The target is argininosuccinate lyase 2 (argH2) from Mesorhizobium japonicum.

Target sequence: ATELQRHSIPIPETWLATSIRDVENILAHGTLPVVVKPVSGSGSSGVRLCDSAAAAIAGFNSAKSVLQDQVDLPSPDILIQQYVEGKEYSAEIIAYDGKLHCLGILAKHKGPPPCFVEVGHDFPAPLLEPSLQELASFASGAVSALGLEFGPAHVEFVITESGPVIIEVNPRLAGGMIPVMLSHALGTSILDMVIRLYA

Starting antibody Fv, numbered sequentially along each chain: VH: QITLKESGPTLVKPTQTLTLTCTVSGFTLGSGGMHWIRQPPGKALEWLGVIMGGGETRYNAAFMSRLTITKDNSKNQVVLTMNNMDPVDTATYYCARKKYLVGYFDYWGQGTLVTVSS VL: DIQMTQSPSSLSASVGDRVTITCKASQDIRNYVAWYQQKPGKAPKLLIYDASRLETGVPDRFSGSGYGTDFTFTISSLQPEDIATYFCQQYYNIPYTFGQGTKLEIK

All structures and binding effects here are computed rather than measured, so they may be mistaken.

Round 1. Heavy Gly33, in CDR-H1, only grazes the target's Glu134. What happens if we mutate heavy Gly33 to Arg?

Result: The mutation is predicted to impair binding, and Gly33 stays. No reliable pose emerges. Although arginine could pair with glutamate, there may be too little room here for so long a side chain.

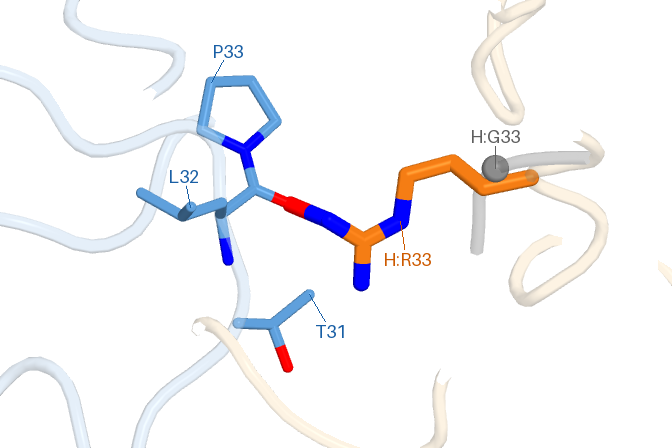
Heavy Gly33 to Arg, with the old binder laid onto the new pose: old side chain gray, new one orange, and target Thr31, Leu32 and Pro33 blue. These views use one predicted model apiece and draw its polar contacts as dashes; the text follows the consensus of the predictions, so the two can differ.

Round 2. Light Tyr96, in CDR-L3, brushes target Pro130. What should we expect from light Tyr96 to Phe?

Result: It scores below the starting design and is dropped. The antibody cannot be placed with confidence. The missing hydroxyl may have supported the binding loops, but the contacts do not show how.

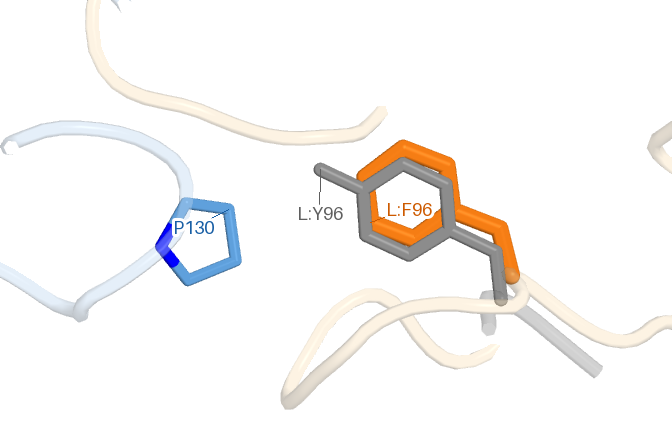
Light Tyr96 to Phe beside target Pro130.

Round 3. Heavy Gly53, in CDR-H2, makes faint contact with target Ser137. How does heavy Gly53 to Ser fare?

Result: A predicted gain makes this the best design so far. Ser53 hydrogen bonds to the backbone of target Phe138. Elsewhere, heavy Thr28 bonds to the backbone of target Ser8 and heavy Met52 reaches target Glu134, while heavy Ser31 leaves target Pro164. A small hydroxyl probably suits a spot this close to the helix backbone.

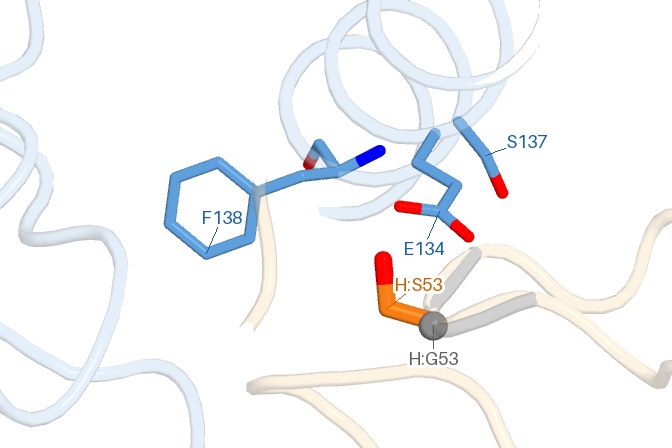
Heavy Gly53 to Ser with target Glu134, Ser137 and Phe138.

Round 4. Light Asn93, in CDR-L3, sits just within reach of target Pro130. Does the charge added by light Asn93 to Asp matter?

Result: The score is about level with the best design so far, so Asn93 stays. Asp93 still only skims the proline, which offers its charge no partner. Heavy-chain contacts come and go, apparently with little net effect.

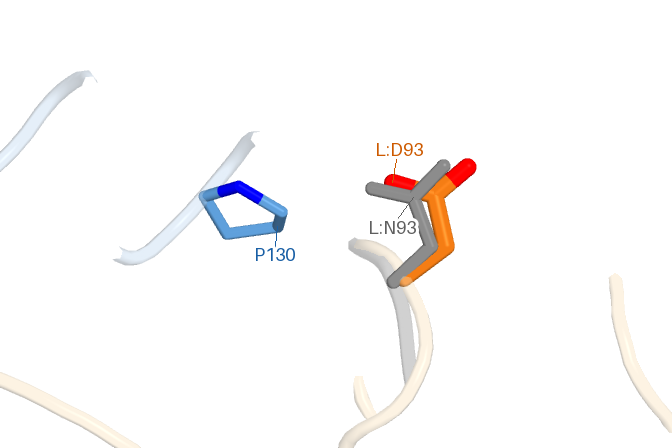
Light Asn93 to Asp near target Pro130.

Round 5. Heavy Leu101, in CDR-H3, rests against target Leu127, Leu135 and Ile159, and its backbone bonds to target Ser131. What comes of heavy Leu101 to Ile?

Result: Little change is predicted, and Leu101 is kept. In a different pose, Ile101 retains the backbone bond and touches target Ser131, Glu134, Leu135 and Ile159. This largely hydrophobic patch seems to accept either isomer.

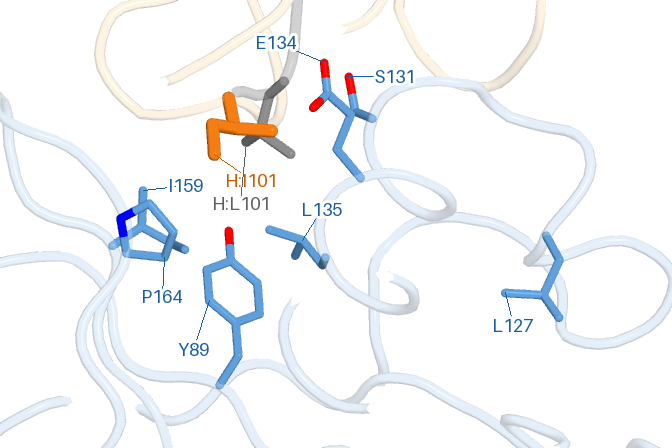
Heavy Leu101 to Ile among target Leu127, Ser131, Glu134, Leu135 and Ile159.

Round 6. Heavy Tyr100, also in CDR-H3, lies against target Pro164. What if we exchange rings, with heavy Tyr100 to His?

Result: The variant is far inferior by the score, and Tyr100 stays. No dependable pose is found. The smaller, more polar histidine is probably a poor cover for the nonpolar surface around the proline.

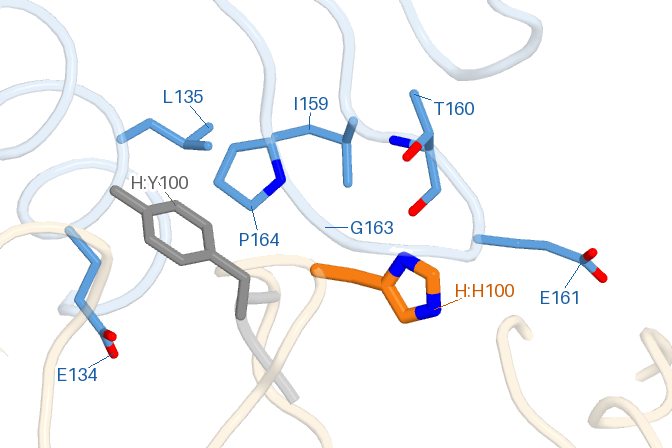
Heavy Tyr100 to His with target Glu134, Leu135, Ile159 and Pro164.

Round 7. Heavy Gly32, in CDR-H1, has no consistent contact with the target. What does heavy Gly32 to Asp do?

Result: It brings a large predicted loss and is set aside. With no trustworthy pose, the cause is uncertain. The carboxylate may be forced away from water with nothing to balance its charge.

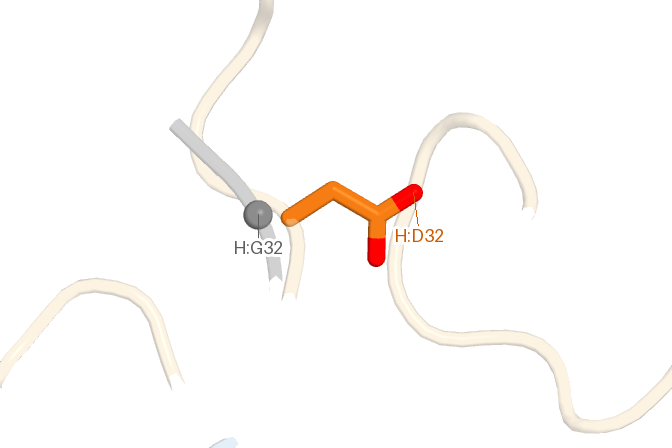
Heavy Gly32 to Asp, with the old binder laid onto the new pose and no target residue near enough to draw.

Round 8. Starting from the same glycine, with no regular partner on the target, what about heavy Gly32 to Phe?

Result: This scores far above the best design so far and replaces it. Phe32 settles against target Gly163 and Pro164. Heavy Ser31 regains that proline, and heavy Leu101 adds contact with target Tyr89 and a backbone bond to target Glu134, which heavy Met52 no longer touches. Glycine and proline offer a ring an uncharged surface to lie on, which may explain why phenylalanine and aspartate fare so differently.

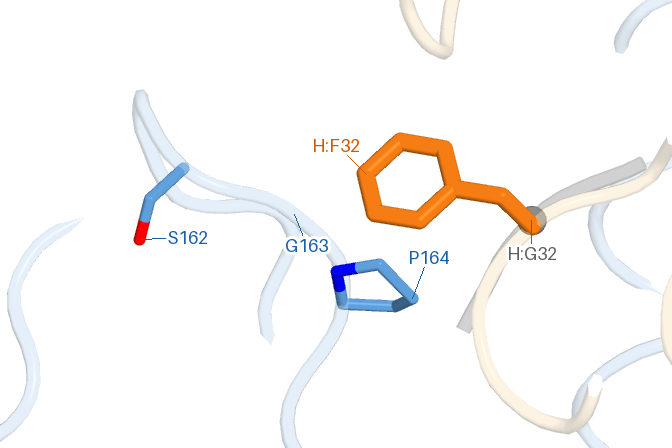
Heavy Gly32 to Phe beside target Ser162, Gly163 and Pro164.

Round 9. Heavy Ser31, in CDR-H1, touches target Pro10 and Pro164, and heavy Lys98, in CDR-H3, forms a salt bridge with target Glu134. What follows from pairing heavy Ser31 to Tyr with heavy Lys98 to Tyr?

Result: The pair is predicted to impair binding severely, and neither is kept. The complex has no convincing pose. Removing the salt bridge is a plausible cause, as is crowding at heavy position 31, but the two cannot be separated.

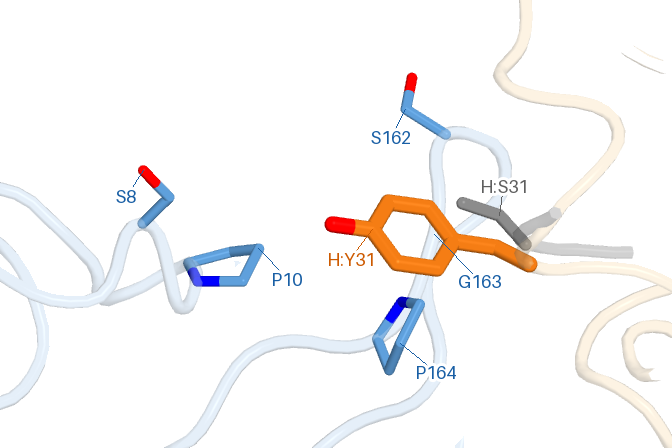
Heavy Ser31 to Tyr, with the old binder laid onto the new pose, near target Ser8, Pro10 and Pro164.

Round 10. Heavy Ser31 still meets target Pro10 and Pro164. How does heavy Ser31 to Val compare?

Result: It scores about the same, so Ser31 remains. Val31 touches both prolines and adds target Phe138, while heavy Phe32 loses target Pro164. The two changes may offset each other.

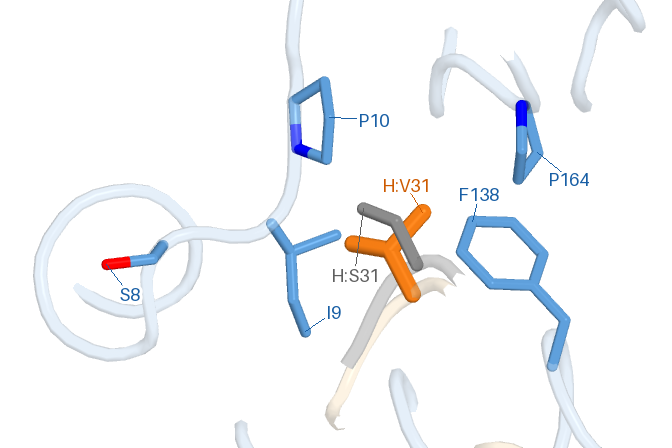
Heavy Ser31 to Val with target Pro10, Phe138 and Pro164.

Round 11. Heavy Met52, in CDR-H2, lies along target Gln133 and Ser137, and light Tyr32, in CDR-L1, contacts target Leu128. Where do heavy Met52 to Phe and light Tyr32 to Met take us together?

Result: Predicted binding is essentially unchanged, and neither mutation is carried forward. Heavy Phe52 adds target Glu134, and light Met32 keeps target Leu128. Other new contacts include a salt bridge from heavy Arg58 to target Glu129, so extra contacts need not raise the score.

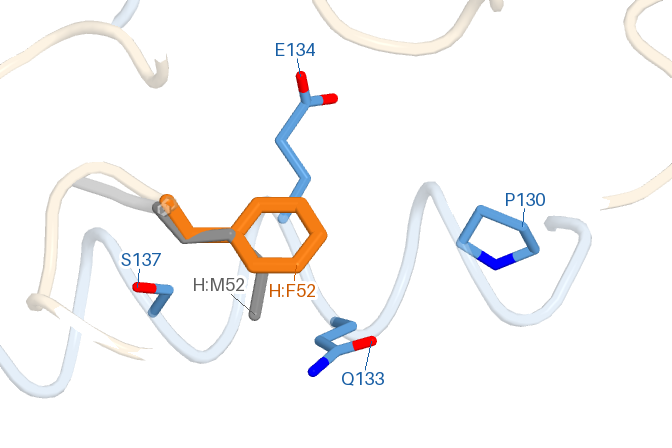
Heavy Met52 to Phe with target Gln133, Glu134 and Ser137.

Round 12. Heavy Met52 again starts against target Gln133 and Ser137, while light Ile94, in CDR-L3, touches target Pro130. What do you expect from heavy Met52 to Trp with light Ile94 to Leu?

Result: The pair is slightly superior by the score, and both enter the best design so far. Heavy Trp52 spans target Gln133, Glu134 and Ser137, and light Leu94 stays on target Pro130. The broad indole may cover the helix better, but phenylalanine reaches the same residues, and neither mutation can be credited alone.

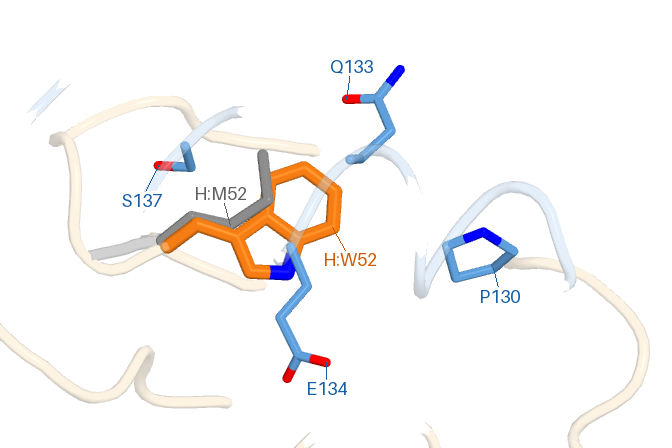
Heavy Met52 to Trp with target Pro130, Gln133, Glu134 and Ser137.

Round 13. Heavy Thr28, in CDR-H1, leans on target Ser8 and hydrogen bonds to its backbone. What is the effect of heavy Thr28 to Lys?

Result: The score hardly moves, and Thr28 is retained. Lys28 touches target Ser8 without the bond, and heavy Tyr100 loses contact with target Phe138. The bond seems to contribute little, perhaps because water can replace it.

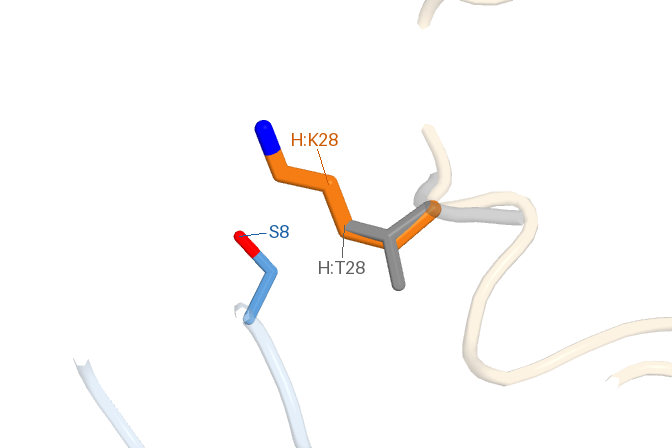
Heavy Thr28 to Lys beside target Ser8.

Round 14. Heavy Ser31 contacts target Pro10 and Pro164, and the backbone of heavy Gly54, in CDR-H2, bonds to target Ser137. What if we combine heavy Ser31 to Leu and heavy Gly54 to Thr?

Result: The combination scores below the best design so far and is dropped. Leu31 meets target Ile9, Pro10 and Phe138 but leaves Pro164. Thr54 keeps the backbone bond, adds a side-chain bond to target Ser137 and touches target Ser140. However, heavy Phe32 loses target Gly163, heavy Trp52 loses target Ser137, and heavy Ser53 trades its bond to target Phe138 for one to Ser137. Added bulk at either site may displace well-seated neighbours.

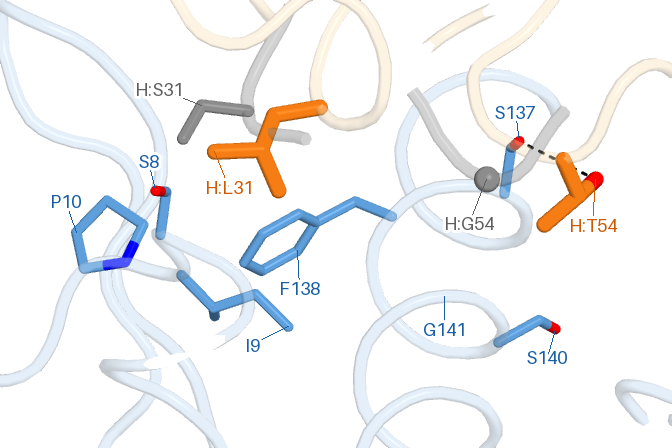
Heavy Ser31 to Leu and heavy Gly54 to Thr with target Ile9, Pro10, Ser137, Phe138 and Ser140.

The overall best is the round 12 design, carrying heavy Gly32 to Phe, Met52 to Trp and Gly53 to Ser, plus light Ile94 to Leu. It scores far above the start, and its interface is predicted with moderate confidence.

Final sequence: VH: QITLKESGPTLVKPTQTLTLTCTVSGFTLGSFGMHWIRQPPGKALEWLGVIWSGGETRYNAAFMSRLTITKDNSKNQVVLTMNNMDPVDTATYYCARKKYLVGYFDYWGQGTLVTVSS VL: DIQMTQSPSSLSASVGDRVTITCKASQDIRNYVAWYQQKPGKAPKLLIYDASRLETGVPDRFSGSGYGTDFTFTISSLQPEDIATYFCQQYYNLPYTFGQGTKLEIK

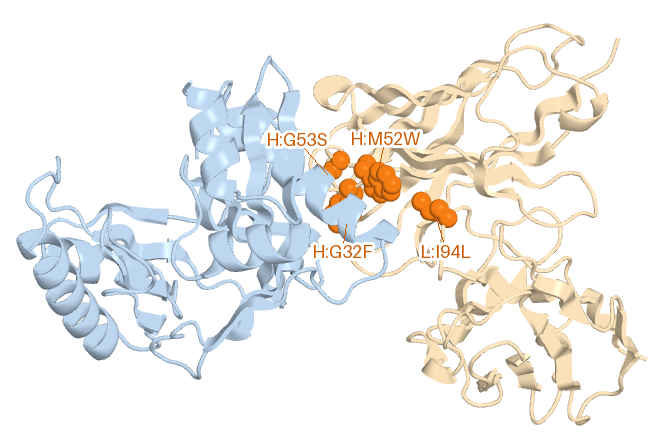
The final complex, with the target pale blue, the antibody pale orange and side chains that differ from the start as orange spheres.

What, then, does this target want from a binder? The predictions favor nonpolar cover from the heavy chain: an aromatic ring at position 32 on target Gly163 and Pro164, tyrosine at 100 over target Leu135, Phe138, Ile159 and Pro164, and leucine or isoleucine at 101 against target Leu135 and Ile159.

Along the target helix, they favor a small hydroxyl at heavy 53 bonding to the backbone of target Phe138, with heavy Lys98 still paired to target Glu134. Heavy Trp52 and light Leu94 together add a slight predicted gain, while light Tyr32 and Tyr92 cover target Leu128.

The predictions tolerate heavy Lys28, heavy Val31 and light Asp93. They disfavor aspartate at heavy 32, arginine at heavy 33, histidine at heavy 100 and removal of the hydroxyl from light Tyr96. They also count against a bulky residue at heavy 31 combined with either tyrosine at heavy 98 or threonine at heavy 54.